Side-chain swaps in a nanobody against a sponge death domain protein

The site on this death domain-containing protein from Amphimedon queenslandica posed a problem of mixed chemistry. Its helices and an adjoining loop set leucines, isoleucines and aromatic rings among charged side chains, so a binder had to cover greasy surface without burying polar groups unpartnered. Nothing here was measured: the structures were predicted, and each effect on binding was a computational judgement of the modelled interface.

Target sequence: MAATHSNGSELTIQDLALVETVLKEAMFGPVSWEQLGLALGIYITTLNVIEKEKGDSTDYLRKTLQQWLNKVDKVKDTRWPTLIKAVRSTGDNAAADRMPNAIKKHRKGIRIYIDRICQKNE

Starting nanobody: QVQLQESGGGLVQAGGSLRLSCAASGNTYLFVNVGWYRQAPGKEREFVAAILFSGIILYADSVKGRFTISRDNAKNTVYLQMNSLKPEDTAVYYCASNFERYWGQGTQVTVSS

Computed backbone of the complex, before any changes:
């Protein structure tokens, strides 16, 4: 049983839950979802459609992250440094500063889990 | 806090197929790093499959090539497609989230010979 991943790899739609969790742990305010979407390269017209759907700012943030991970509009990449820069551009420097440690913690948890499940030399 | 509900278990003949579902409700941000485990009577619970961050997927050697784990984020649901079932796959199947922090109540799978 083996697993691999690249730290420099782009995130995909399969990573939506991780991205949401990292932003929540960094205490990023979901009310800034539209500003985040613009910073990630999503058109204001796409974001306006999201805003018309039922939900609150957390729902809008999730939908915005879905568009980002699917590389819609002018999205260029789906890498962690790009998201951190976008969070910082919303003015939430504290959330941006917390994200690297949150990401690191989740990577460690995954490594520990894989090692335990695969039980090397078992 | 997240609540997990398994479904899709049942009785099936050897060689048959079943699809298990693990649906999350409540704080679905905790529905990450999801795994399937199984426990046969008198045996320890064993790992079956997991779908982790960054699309990492793991299978126990005993199920590789027969079982497929997948995730539908829109439905907050993880699936386990079980093909070519064998009597030794008979067990209660549990899903767990955030590695093994949150557990469902389990669904029975019985494979008759």
């Amino acid at each position: 049983m083996a697993a691999t991943h690249s730290n420099g790899s782009e995130l995909t739609i399969q990573d939506l839950a991780l991205v949401e969790t990292v932003l929540k742990e960094a205490m990023f305010g979901p009310v800034s979802w539209e500003q985040l979407g613009l910073a990630l390269g999503i058109y204001i017209t796409t974001l306006n459609v999201i805003e018309k759907e039922k939900g609150d700012s957390t729902d809008y943030l999730r939908k915005t992250l879905q568009q980002w991970l699917n590389k819609v509009d002018k999205v260029k990449d789906t890498r962690w440094p790009t998201l951190i820069k976008a969070v910082r551009s919303t003015g939430d420097n504290a959330a941006a500063d917390r994200m690297p440690n949150a990401i690191k913690k989740h990577r460690k948890g995954i490594r520990i889990y894989i090692d335990r499940i695969c039980q090397k030399n078992e | 806090q997240v609540q997990l509900q398994e479904s899709g278990g049942g009785l099936v003949q050897a060689g048959g197929s079943l699809r298990l579902s693990c649906a999350a409700s409540g704080n679905t941000y905790l529905f990450v790093n999801v795994g399937w485990y199984r426990q046969a009577p008198g045996k320890e619970r064993e790992f079956v499959a997991a779908i982790l961050f960054s699309g990492i997927i793991l299978y126990a050697d005993s199920v590789k090539g027969r079982f497929t784990i997948s995730r539908d984020n829109a439905k907050n649901t993880v699936y386990l497609q079980m093909n070519s079932l064998k009597p030794e796959d008979t067990a209660v199947y549990y899903c767990a989230s955030n590695f093994e922090r949150y557990w469902g109540q389990g669904t029975q799978v019985t494979v008759s010979s």

Residues are numbered sequentially along each chain, not by an antibody scheme. The starting nanobody was the first working design, and each candidate was compared with the working design of the moment.

The first candidate, G55N in CDR2, was expected to leave binding about the same. The binder's Gly55 had only grazed the target's Gln14 and Asp15. Asparagine rested against Gln14, but that brought no clear benefit, and glycine stayed.

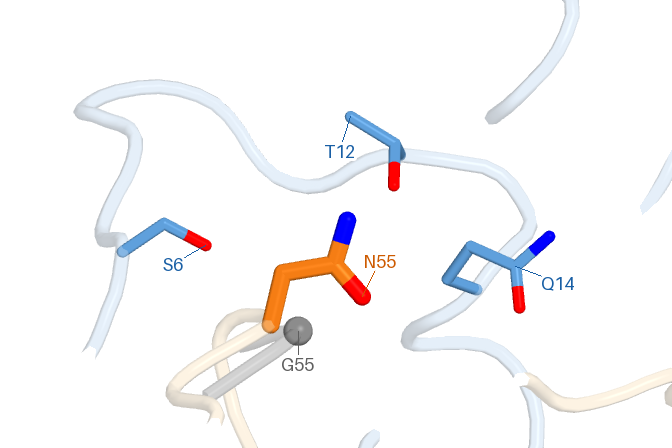
G55N near the target's Ser6, Thr12 and Gln14, with the old side chain gray, the new one orange and target residues blue. In every panel, a dashed line is a polar contact in that particular model; the discussion ignores those that don't recur across predictions.

V32L, in CDR1, was expected to hurt. Valine had sat against the target's Ala17. Leucine kept that contact and reached the target's Leu18, while the binder's Leu52 picked up the target's Ile110. The added contacts did not explain the setback, and valine was retained.

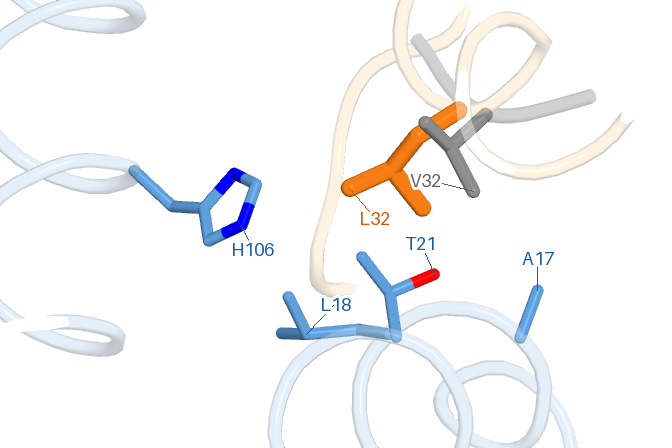
V32L with the target's Ala17, Leu18, Thr21 and His106.

A large loss was expected from A50W in CDR2. The binder's Ala50 had lain against the target's Tyr113, and with tryptophan the complex could not be modelled reliably. A gap that suited a methyl group probably had no room for an indole.

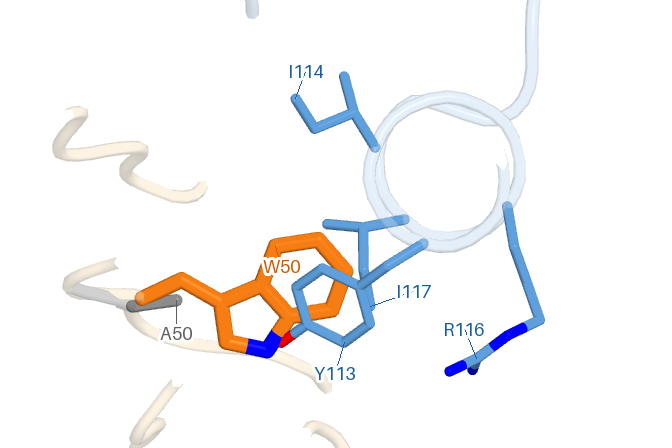
A50W, overlaid on the earlier pose, with the target's Tyr113, Ile114, Arg116 and Ile117.

F31N, in CDR1, was expected to hurt badly. The binder's Phe31 had merely brushed the target's Ala17, yet the asparagine variant had no dependable placement. So faint a contact could not account for this, though the ring may have supported the loop's own shape.

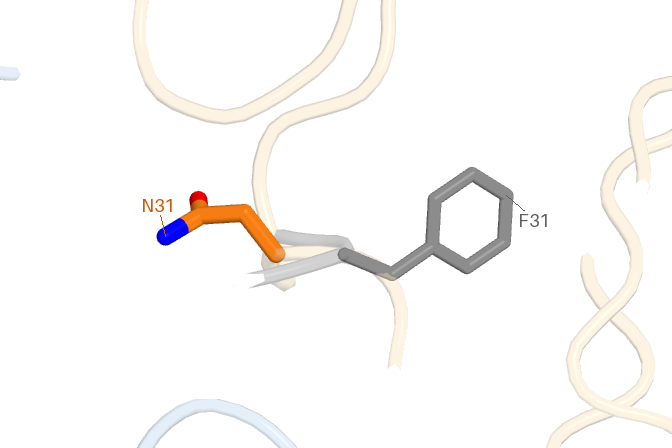
F31N, overlaid on the earlier pose, with no target residue close enough to draw.

In CDR3, F99T was also expected to hurt severely. The binder's Phe99 had covered Gly109, Ile110 and Tyr113 of the target, and threonine gave no trustworthy complex. Glycine leaves a flat opening on a helix that a ring can fill, and threonine was presumably too short to do so.

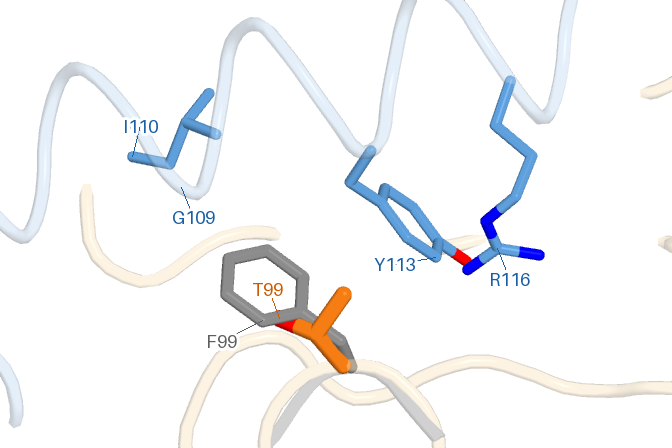
F99T, overlaid on the earlier pose, with the target's Gly109, Ile110, Tyr113 and Arg116.

F99Y was expected to do great harm as well. Tyrosine kept the ring that had met the target's Gly109, Ile110 and Tyr113, but its binding geometry was left uncertain. The extra hydroxyl may have been too bulky or too polar for that spot.

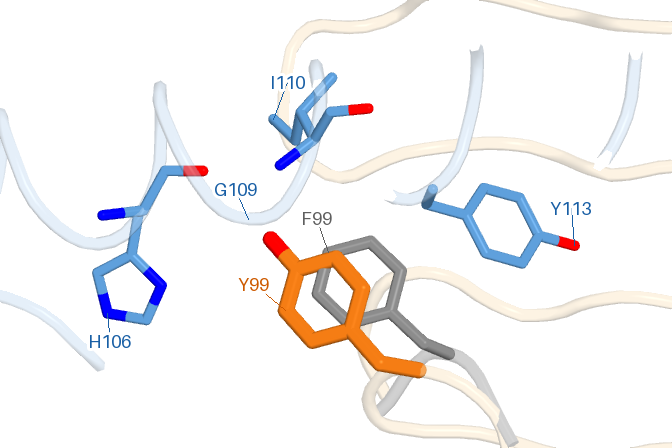
F99Y, overlaid on the earlier pose, with the target's His106, Gly109, Ile110 and Tyr113.

Back in CDR1, V32P was expected to hurt. Proline touched the target's Ala17 as valine had, but the binder's Phe53 lost contact with the target's His106. Proline's constrained backbone may have shifted the loops. Since leucine had also fared worse, valine's particular shape seemed to matter.

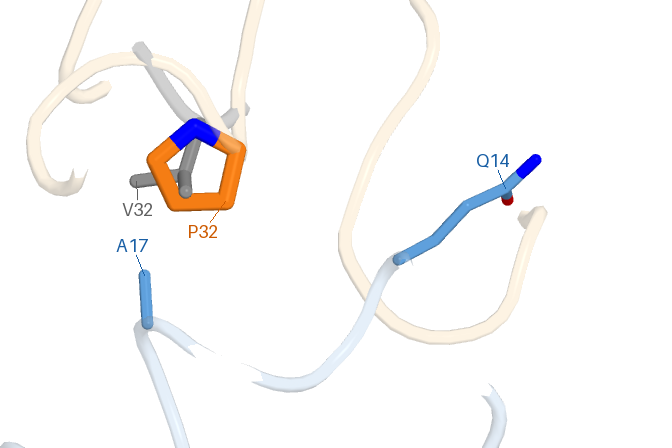
V32P with the target's Gln14 and Ala17, the old binder overlaid on the new pose.

No real change was expected from I51T in CDR2. Neither isoleucine nor threonine made steady contact with the target, which fitted the neutral result. Isoleucine remained.

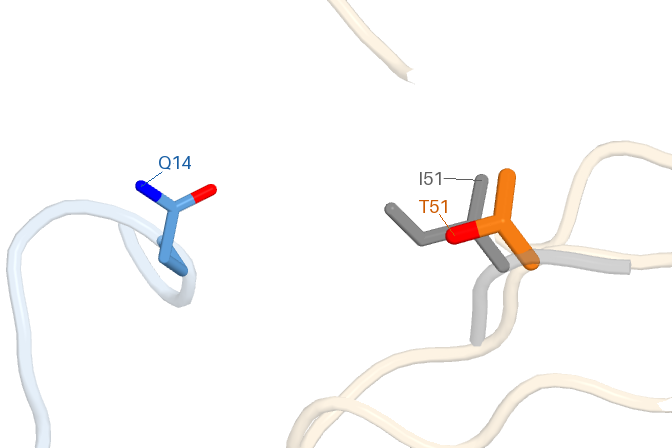
I51T with the target's Gln14.

F99D was expected to hurt heavily, and it produced no credible arrangement of the two chains. It put a short, charged side chain where phenylalanine had covered the target's Gly109, Ile110 and Tyr113. Together, the swaps at this position suggested a need for a nonpolar ring of just that size.

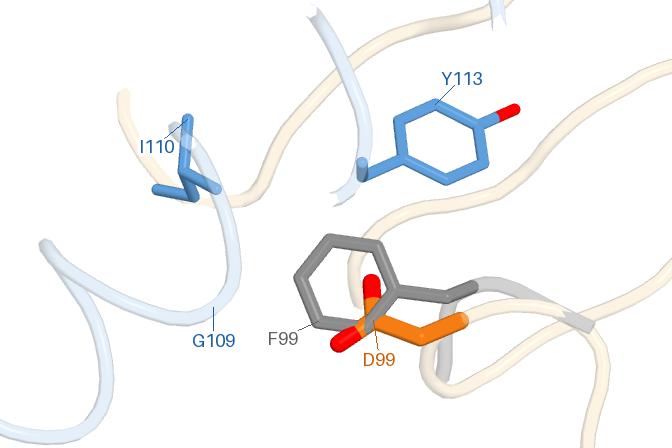
F99D, overlaid on the earlier pose, with the target's Gly109, Ile110 and Tyr113.

The CDR2 swap F53A was expected to help, and this candidate became the working design. Phenylalanine had touched the target's Leu18, His106 and Ile110, whereas alanine kept only Leu18. Lost contacts do not explain a gain, but the ring may have fitted awkwardly, and removing it may have let the loop settle.

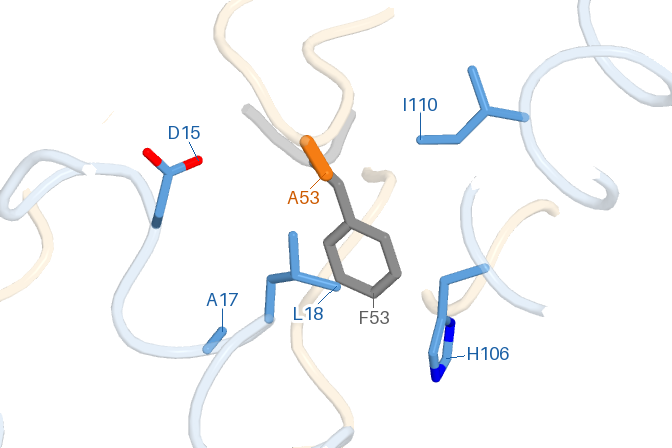
F53A with the target's Asp15, Ala17, Leu18, His106 and Ile110.

E100Q, in CDR3, was expected to make little difference. The binder's Glu100 had formed a salt bridge with the target's Arg116, while neutral glutamine only skimmed Arg116 and Tyr113. The charge pair apparently contributed little, as is common when water competes for both partners. Glutamate was kept.

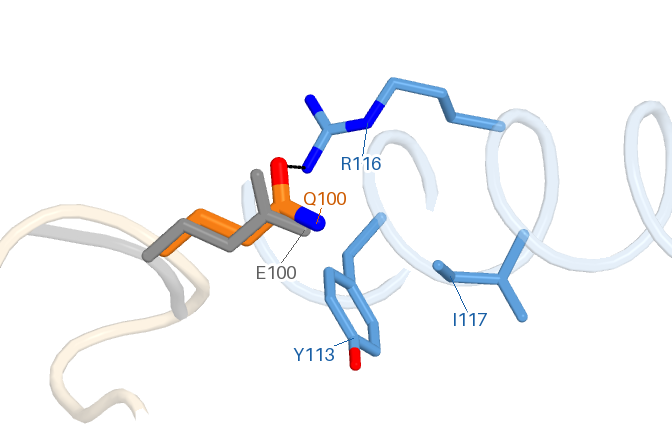
E100Q with the target's Tyr113, Arg116 and Ile117.

With S54K in CDR2, binding was expected to stay roughly level. The binder's Ser54 had made a backbone hydrogen bond to the target's Asp15. Lysine preserved it and added contacts with the target's Leu11 and Leu18, but a flexible, charged chain probably gained little from lying on leucines. The swap was not adopted.

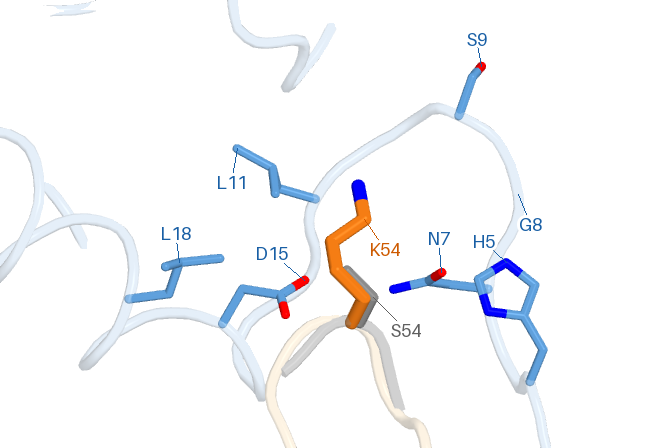
S54K with target residues including Leu11, Asp15 and Leu18.

L52W, also in CDR2, was expected to hurt greatly. The binder's Leu52 had nestled against the target's Tyr113 and Ile114, and with tryptophan no convincing complex emerged. The indole was likely too large for the space beside that helix.

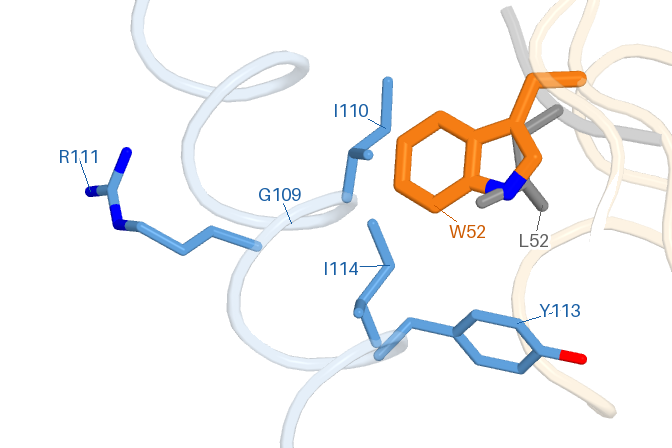
L52W, overlaid on the earlier pose, with target residues including Ile110, Tyr113 and Ile114.

G55N, tried again with F53A in place, was expected to help and entered the working design. Glycine had just grazed the target's Asp15, and asparagine made light contact with Thr4, Thr12, Gln14 and Asp15. These touches were too faint to explain much. The same swap had been neutral beside the binder's Phe53, so its value seemed to depend on the rest of the loop.

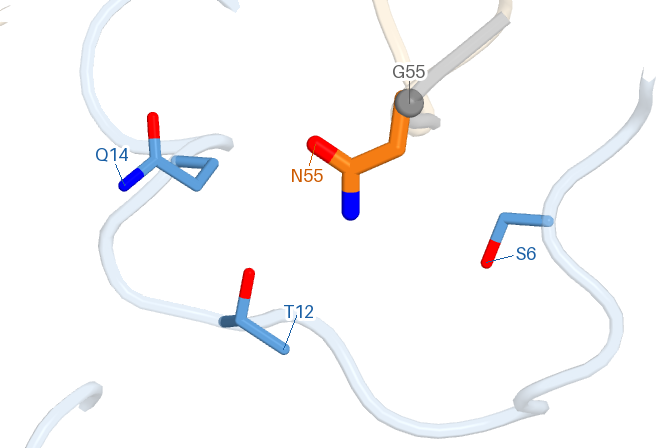
G55N with the target's Ser6, Thr12 and Gln14.

The next candidate, S54W, was expected to help and was carried forward with F53A and G55N. Tryptophan retained serine's backbone hydrogen bond to Asp15 and packed against the target's Leu18, Trp80, Ile103, His106, Arg107 and Ile110. The binder's framework Asn73 also gained contact with the target's Leu16. A broad, rigid ring plausibly filled this largely hydrophobic hollow as lysine had not. It reached His106 and Ile110, which the binder's Phe53 had once touched, so F53A may have cleared room, although S54W was never tried without it.

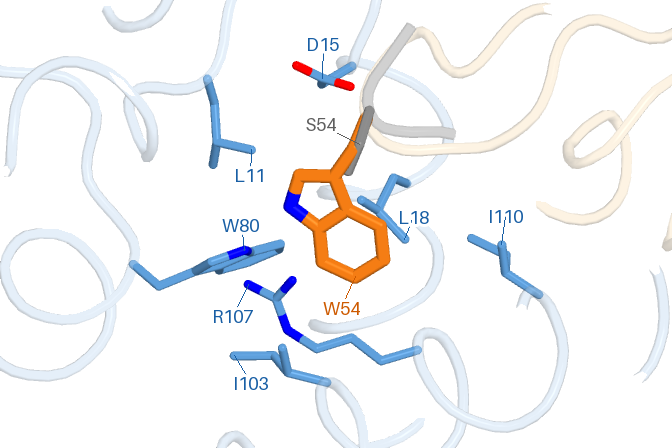
S54W with the target's Leu11, Asp15, Leu18, Trp80, Ile103, Arg107 and Ile110.

L52V was expected to hurt substantially, and leucine stayed. Valine still met the target's Tyr113 but no longer reached Ile114. With tryptophan also poorly tolerated, this position appeared to need leucine's length without much extra bulk.

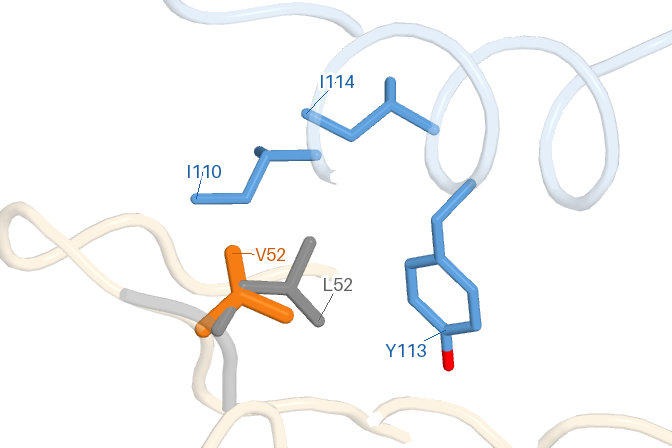
L52V with the target's Ile110, Tyr113 and Ile114.

The best design overall carried F53A, S54W and G55N. Its interface was modelled with confidence, and it was expected to bind far better than the starting nanobody.

Final nanobody: QVQLQESGGGLVQAGGSLRLSCAASGNTYLFVNVGWYRQAPGKEREFVAAILAWNIILYADSVKGRFTISRDNAKNTVYLQMNSLKPEDTAVYYCASNFERYWGQGTQVTVSS

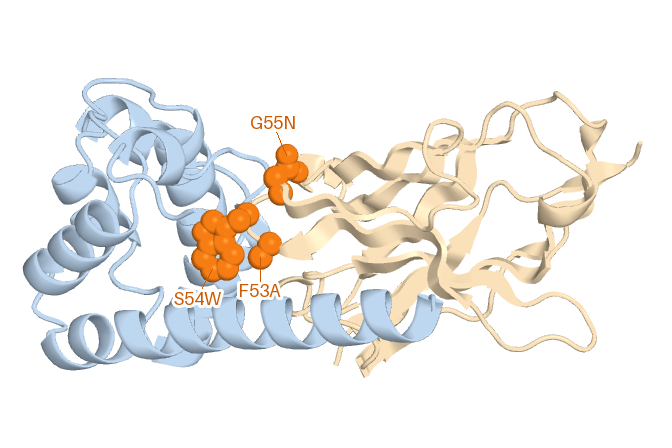
The whole final complex, with the target pale blue, the binder pale orange and side chains that differ from the start as orange spheres.

The predictions favored a close, nonpolar fit along the target helix bearing Gly109, Ile110, Tyr113 and Ile114. On the binder, that meant phenylalanine at 99, leucine at 52 and a small alanine at 50. They also favored tryptophan at 54, in the hollow around the target's Leu18, Trp80 and Ile110, flanked by alanine at 53 and asparagine at 55. In CDR1, Phe31 and Val32 were best left alone.

Hydrogen bonds from the binder's Tyr29 backbone, Tyr37 and Asn73 to the target's Thr21, Tyr113 and Ile13 backbone, respectively, were present in both the starting and final models, but their importance was untested. The salt bridge from the binder's Glu100 looked dispensable, and position 51 tolerated threonine. The predictions argued against tryptophan at 50 or 52, a shorter side chain at 52, and added polarity at 99, even a single hydroxyl. They also gave no reason to pursue extra contacts for their own sake.